# Variants of a helical minibinder against L-ectoine synthase

The target, L-ectoine synthase from Pseudomonadota: MIVKNLEDVAGTKGEAHGNKWHSMRLLHAEDGMGVTLTDSILEEGFKMTLWQKNHLEACYCLEGEGTVEELDTGTVHEIRAGTLYAMNAYDRHRIHAKTRMRIVCTFVPALTGTETHDEDGSLSNS

The starting 64-residue minibinder: SEEALEVLLNSLRTIIFFNKNMLEDLLRRGEDGTVDKEEAREFFANLMAEVKEAYEYYLKLEAQ

Predicted starting complex, target first:
């Protein structure tokens, strides 16, 4: 059984930070659940075009407002607390946080931390 | 500290994860001569901002 508190992820290998975003990874590949689960903050004005070719991603918005654009159709969906958006076809999409947003995301299969080597089959330790 | 370094390394891995497919696509289009210069410049400017913020956050953690 795995039990984790979000505040215990800070300062560990589960924390990541970038331009206007902050992520706390609660389930890692090594946890054996077959899924990665993150709790992330997107600061107001966050924008990013994303394309995950090897992982199905689902995101659930807990707080804030924003949009997600399906790049193949140009369709824009409003996101608010209680909105789920899921890229079930490895969809290219663009996220925009109108306010500070908090989202919980899952990735299937789980992220191994070696995705940059998938195209050549090598492990990251080399 | 080792904890702050772990955060930096995970931030860099996450940045790579978010940008890998778009980077590979831009590189392929660069080889084909079909890349849009403004798209490439904007992508690289954003990538630099990602790495800068990750490093500055690491320095903040080290200062605590």
């Amino acid at each position: 059984m795995i039990v984790k508190n979000l505040e215990d992820v800070a300062g560990t290998k589960g924390e990541a930070h970038g331009n206007k975003w902050h992520s706390m990874r609660l389930l890692h590949a090594e946890d054996g659940m077959g899924v990665t689960l993150t709790d992330s903050i997107l600061e107001e004005g966050f924008k990013m075009t994303l394309w995950q070719k090897n992982h199905l991603e689902a995101c659930y918005c807990l707080e804030g407002e924003g949009t997600v654009e399906e790049l193949d159709t140009g369709t824009v969906h409003e996101i608010r607390a209680g909105t789920l958006y899921a890229m079930n076809a490895y969809d290219r999409h663009r996220i925009h946080a109108k306010t500070r947003m908090r989202i919980v995301c899952t990735f299937v299969p789980a992220l191994t931390g070696t995705e940059t080597h998938d195209e050549d089959g090598s492990l990251s330790n080399s | 500290s080792e904890e702050a370094l772990e955060v930096l390394l995970n931030s860099l891995r996450t940045i790579i994860f978010f940008n890998k497919n778009m980077l590979e696509d831009l590189l392929r289009r660069g080889e084909d001569g079909t890349v849009d210069k403004e798209e490439a410049r904007e992508f690289f400017a954003n990538l630099m901002a990602e790495v800068k913020e990750a490093y500055e956050y690491y320095l903040k953690l080290e200062a605590q």

The site comprised target strands carrying Glu15, His17, Trp21, Leu50 and Phe107, together with neighbouring loops. Binder helix 1 lay across it, presenting Phe17 and Phe18 and hydrogen-bonding to the target backbone, while helix 2 met the target between Glu15 and Trp21.

Nothing was measured in a laboratory: structures and outcomes were all computed. Each variant was compared with the best design so far, called the reference.

## Round 1: Lysine for Arg13, tyrosine for Glu50

Binder Arg13 grazed target Gly113, while Glu50 hydrogen-bonded to target Trp21 and the Asn19 backbone. Lysine and tyrosine in their places were predicted to hurt binding. No reliable pose emerged; losing the glutamate's hydrogen bonds may have mattered, but neither mutation was tested alone.

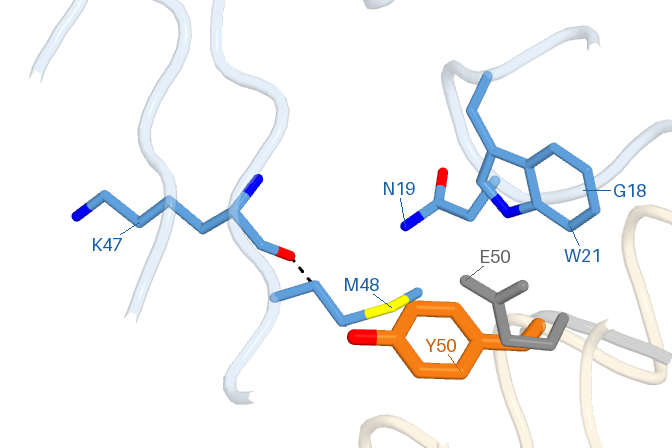
Tyrosine (orange) in place of binder Glu50 (gray), with target residues including Asn19 and Trp21 in blue. The close-ups each come from a single predicted structure, whose polar contacts are dashed; some don't hold up in repeat predictions, and the text doesn't count them.

## Round 2: Tyrosine for Ile15, alanine for Glu53

Binder Ile15 brushed target His17 and Trp21, and Glu53 rested on target Gly18 and Asn19. With tyrosine and alanine substituted, the design was a tighter predicted binder and became the reference.

Ala53 kept both contacts, Tyr15 found no steady partner, and binder Phe18 traded target Met48 for Phe107 and a backbone hydrogen bond to Trp51. Perhaps a methyl group suited the close approach to the target backbone better than a carboxylate.

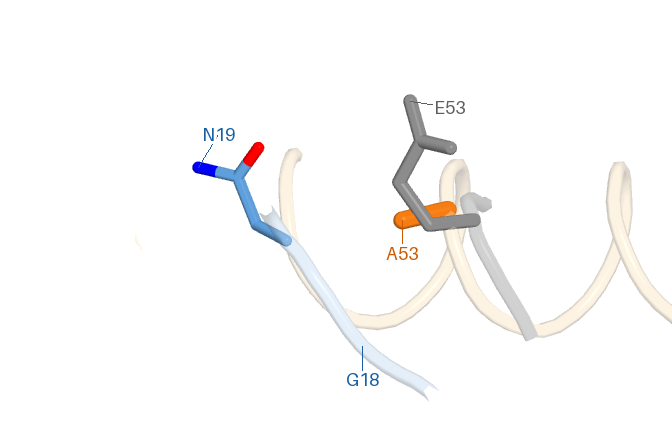
Alanine in place of binder Glu53, beside target Gly18 and Asn19.

## Round 3: Serine for Ala53, threonine for Tyr57

Binder Ala53 sat against target Gly18 and Asn19; Tyr57 hydrogen-bonded to target Glu15 and lay against His17 and His22. The serine and threonine mutant was classed as strongly affinity-reducing in the prediction. It could not be placed confidently, but threonine was probably too short to replace the ring's contacts.

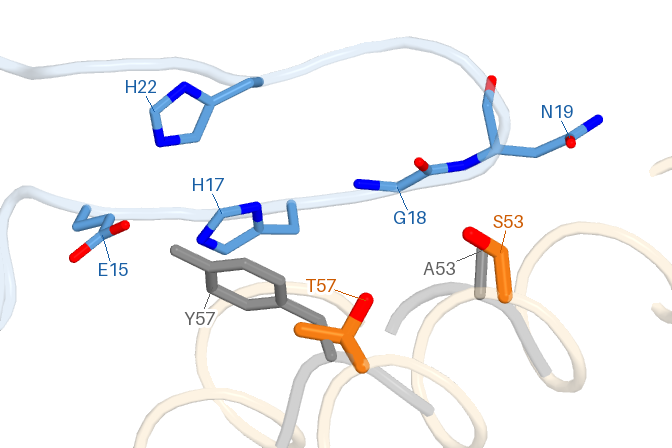
Serine and threonine in place of binder Ala53 and Tyr57, with target Glu15, His17, Gly18, Asn19 and His22.

## Round 4: Asparagine for Ala54

Binder Ala54, on helix 2, just reached target His17. When asparagine went in, predicted affinity fell. Asn54 only skimmed target His17 and Gly18, and binder Phe18 lost its backbone bond to target Trp51. The larger, polar side chain may have nudged the binder without gaining a hydrogen bond in return.

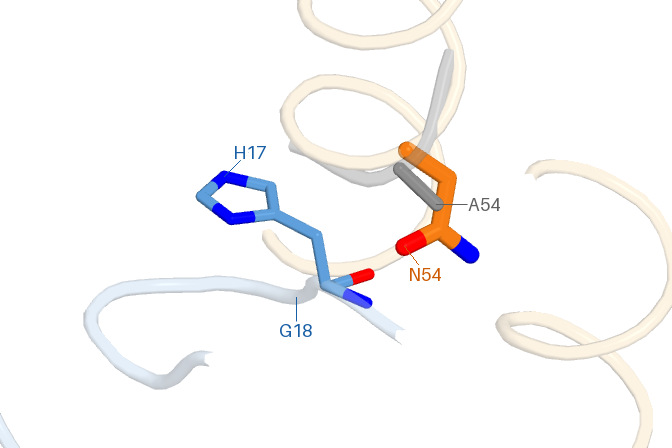
Asparagine in place of binder Ala54, near target His17 and Gly18.

## Round 5: Tyrosine for Ile16

Next came tyrosine in place of binder Ile16, which lightly touched target Thr116. It hurt predicted binding badly. No dependable pose was obtained, and so faint an original contact did not explain the size of the loss.

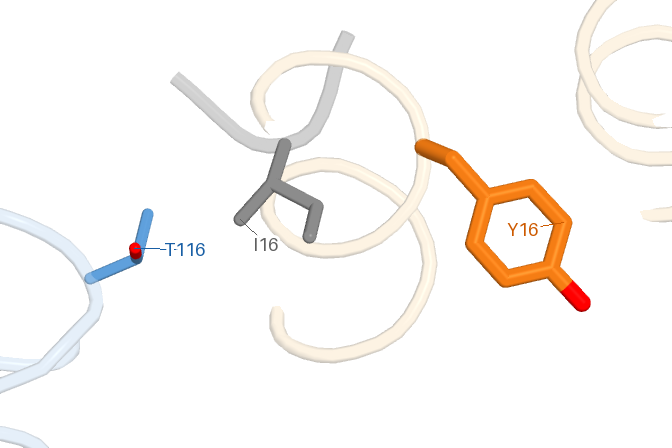
Tyrosine in place of binder Ile16 near target Thr116, with the variant laid onto the earlier design's pose.

## Round 6: Serine for Ala49, aspartate for Ala54

Binder Ala49 and Ala54 grazed target Asn19 and His17, respectively. Serine and aspartate there gave a far looser predicted binder than the reference. The pose was uncertain, though stripping water from a carboxylate at position 54 could have been costly.

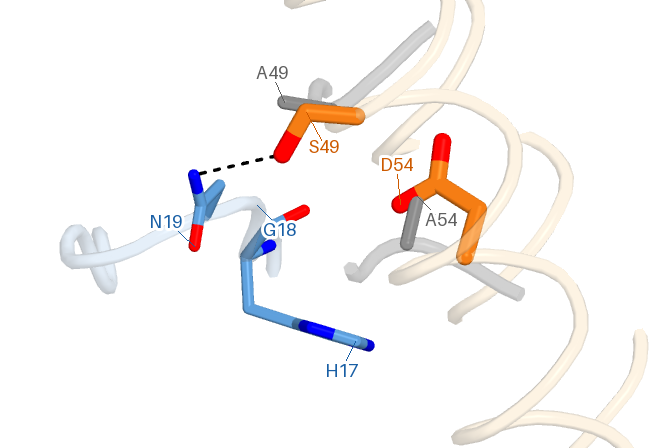
Serine and aspartate in place of binder Ala49 and Ala54, with target His17, Gly18 and Asn19.

## Round 7: Tyrosine for Phe18, lysine for Glu50

Binder Phe18 nestled against target Leu50 and Phe107 and bonded backbone to backbone with Trp51; binder Glu50 held target Asn19 and Trp21. The prediction classed the tyrosine and lysine mutant as sharply affinity-reducing. It gave no trustworthy pose. A hydroxyl among hydrophobic residues, or lysine's inability to accept a side-chain hydrogen bond, could have been responsible.

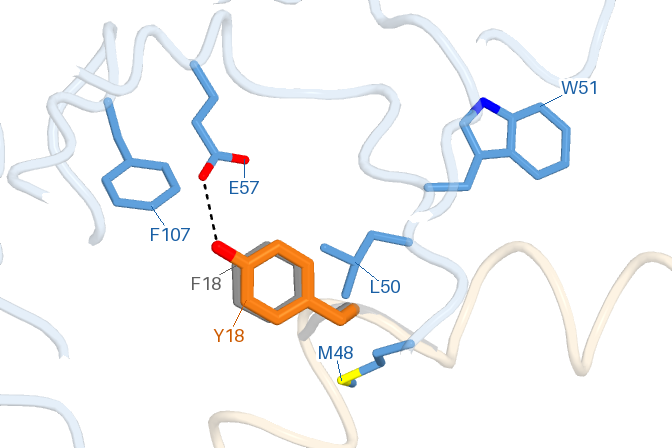
Tyrosine in place of binder Phe18, with target residues including Met48, Leu50, Trp51 and Phe107.

## Round 8: Valine for Met22

Binder Met22 lay across target Thr49, Leu50 and Trp51. With valine in its place, predicted affinity rose, and the mutation was carried forward. Val22 retained only target Thr49, while binder Tyr15 now reached target Met48. A compact, less flexible side chain may have let helix 1 settle better against this strand.

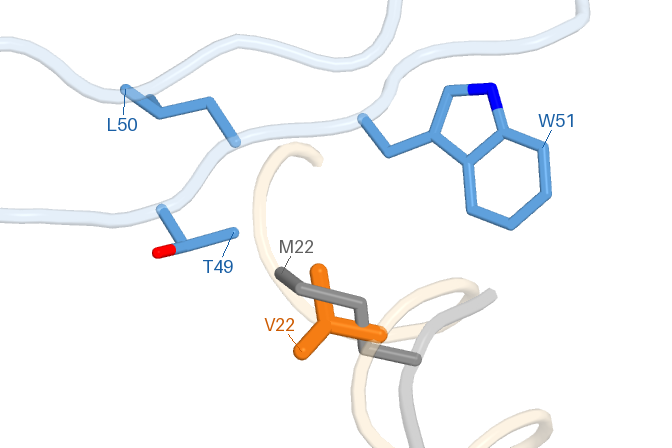
Valine in place of binder Met22, beside target Thr49, Leu50 and Trp51.

## Round 9: Tyrosine for Arg13, tryptophan for Thr14

Binder Arg13 skimmed target Gly113 and Thr116, and Thr14 leaned on target Trp21. Tyrosine and tryptophan in their places left predicted binding about unchanged, so the reference stood.

Trp14 reached target Thr38, Phe107 and Leu111, and Tyr13 brushed target Leu111 and Thr114, but binder Phe17 lost its backbone hydrogen bond to target Gln52. Gains and losses may have cancelled.

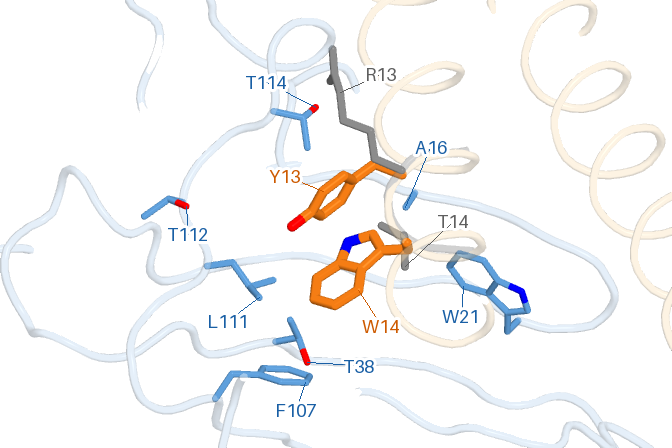
Tryptophan and tyrosine in place of binder Thr14 and Arg13, with target residues including Trp21, Thr38, Phe107 and Leu111.

## Round 10: Tyrosine for Ile16, alongside Val22

In the Val22 reference, binder Ile16 rested against target Thr116. Tyrosine was evaluated here again, and the result was a looser predicted binder. Tyr16 made no lasting target contact, and binder Phe18 lost its bond to target Trp51. Both attempts suggested that the branched aliphatic side chain fitted better than a long ring.

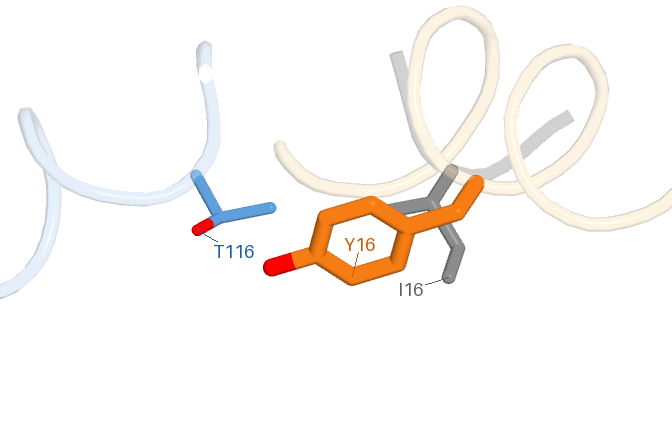
Tyrosine in place of binder Ile16, near target Thr116.

## Round 11: Asparagine for Glu50

Binder Glu50 touched target Gly18 and Asn19, hydrogen-bonding to the Asn19 backbone and to Trp21. The asparagine mutant was classed as affinity-enhancing in the prediction and became the reference. Asn50 kept both hydrogen bonds, giving up only target Gly18. A neutral amide probably did the same job at a lower desolvation cost.

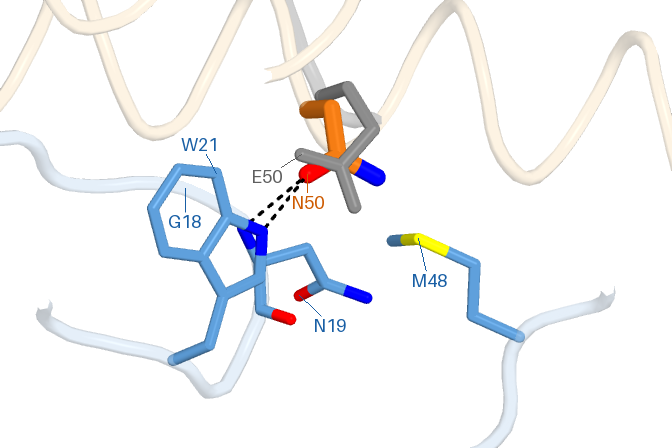
Asparagine in place of binder Glu50, with target Gly18, Asn19, Trp21 and Met48.

## Round 12: Glycine for Asn21, glutamate for Tyr57

Binder Asn21 hydrogen-bonded to the target's Trp51 backbone and touched Lys53; binder Tyr57 engaged target Glu15, His17 and His22. When glycine and glutamate went in, predicted affinity fell steeply.

Gly21 scarcely reached its former partners, and Glu57 still touched target His17 but sat close to the negative Glu15. Lost hydrogen bonds, repulsion and glycine's poor helix propensity plausibly outweighed a new salt bridge from binder Glu24 to target Lys53.

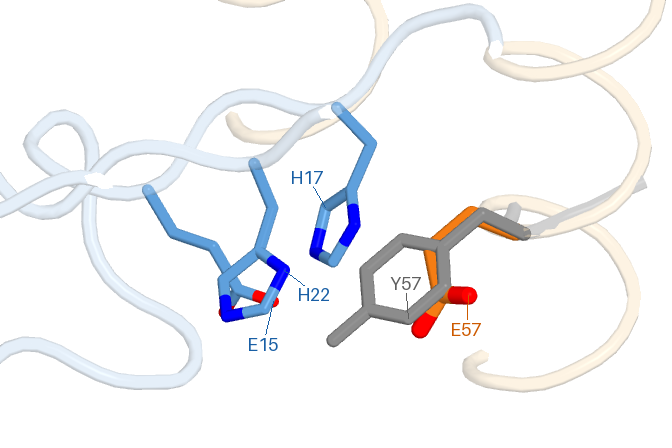
Glutamate in place of binder Tyr57, with target Glu15, His17 and His22.

## Round 13: Tyrosine for Glu6

Early in helix 1, binder Glu6 lay against target Lys13. Tyrosine in its place was predicted to hurt binding. The ring found no steady partner, and binder Phe18 lost its bond to target Trp51. An acidic side chain presumably suited the nearby lysine better.

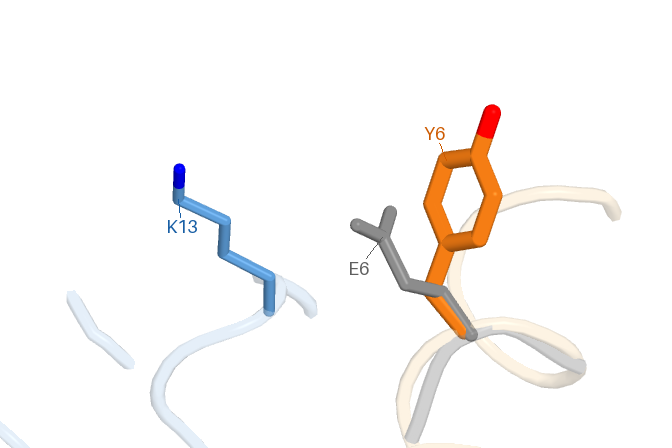
Tyrosine in place of binder Glu6, near target Lys13.

## Round 14: Glutamine for Glu3, isoleucine for Tyr15

Binder Glu3 grazed target Gly11, and Tyr15 rested on target Met48. Glutamine and isoleucine, the latter restoring the starting residue, gave a tighter predicted binder that became the reference.

Gln3 settled against target Gly11 and Ile15 against target Trp21. Binder Phe18 regained target Trp21 and Met48, releasing Phe107 and the Trp51 bond. Isoleucine may have made room for this hydrophobic cluster, although its contribution was not isolated.

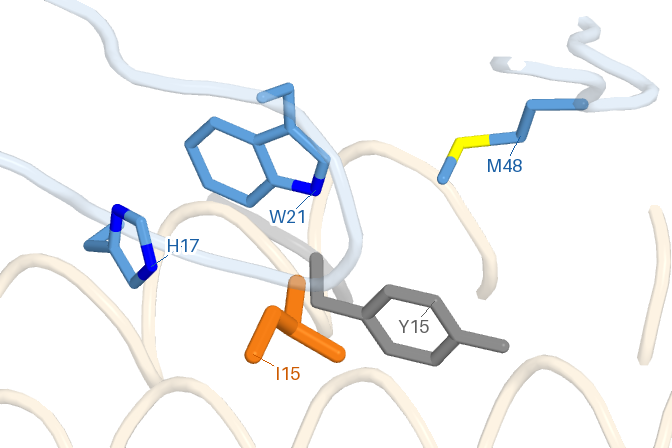
Isoleucine in place of binder Tyr15, with target His17, Trp21 and Met48.

## Round 15: Isoleucine for Phe17, valine for Ala54

Binder Phe17 sat among target Gln52, His55, Phe107 and Leu111, while Ala54 brushed target His17. The prediction classed the isoleucine and valine mutant as affinity-reducing. Ile17 touched only target Glu115, Val54 made glancing contacts, and binder Phe18 lost target Trp21. Vacating the aromatic ring's niche was a likely cause, though valine may have contributed.

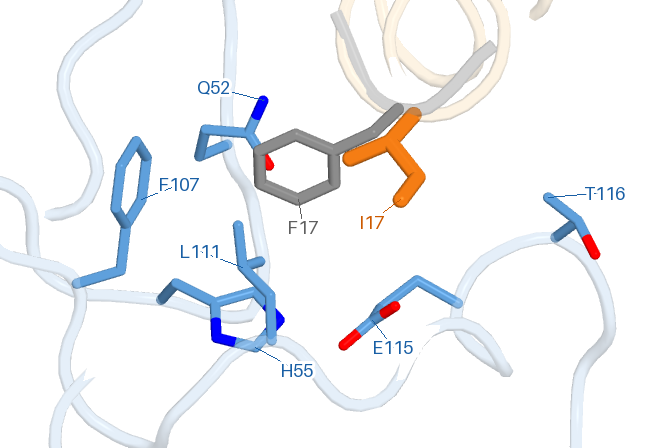
Isoleucine in place of binder Phe17, with target residues including Gln52, His55, Phe107, Leu111 and Glu115.

## Round 16: Tyrosines for Ile15 and Asp25

Binder Ile15 lay against target Trp21, and Asp25 against target Trp51. When both became tyrosine, predicted affinity fell. Tyr25 kept target Trp51 and added Arg92, but Tyr15 shifted to target Met48, and binder Phe18 lost target Trp21 and Met48. This mirrored round 14, suggesting that a ring at position 15 displaced Phe18.

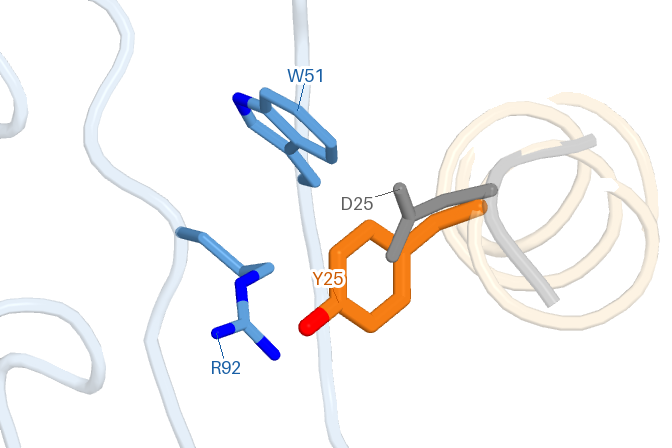
Tyrosine in place of binder Asp25, beside target Trp51 and Arg92.

## The best design and what the target wants

The best design was that of round 14: SEQALEVLLNSLRTIIFFNKNVLEDLLRRGEDGTVDKEEAREFFANLMANVKAAYEYYLKLEAQ

It differed from the start by Gln3, Val22, Asn50 and Ala53, and ranked far above it, with a confidently predicted interface.

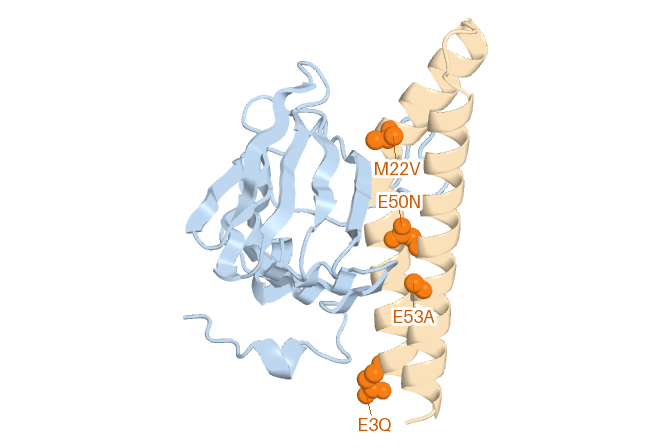
The final complex, with the target pale blue, the binder pale orange and side chains that differ from the start as orange spheres.

On binder helix 1, the predictions favored a hydrophobic centre: Phe17 against target His55, Phe107 and Leu111, and Phe18 against target Trp21, Met48 and Leu50, supported by the binder's branched Ile15, Ile16 and Val22. Binder Asn10, Ser11 and Asn21 supplied hydrogen bonds to the target backbone, though the first two were never varied. On helix 2, they favored neutral Asn50 bonding to target Asn19 and Trp21, alanines at binder positions 49, 53 and 54, and Tyr57 beside target Glu15.

They disfavored tyrosine at binder positions 6 and 16 and asparagine at 54. Paired mutations argued, less directly, against losing the rings at 17 and 57, placing an acid beside target Glu15, or giving the binder tyrosine at 18, glycine at 21, or tyrosine or lysine at 50.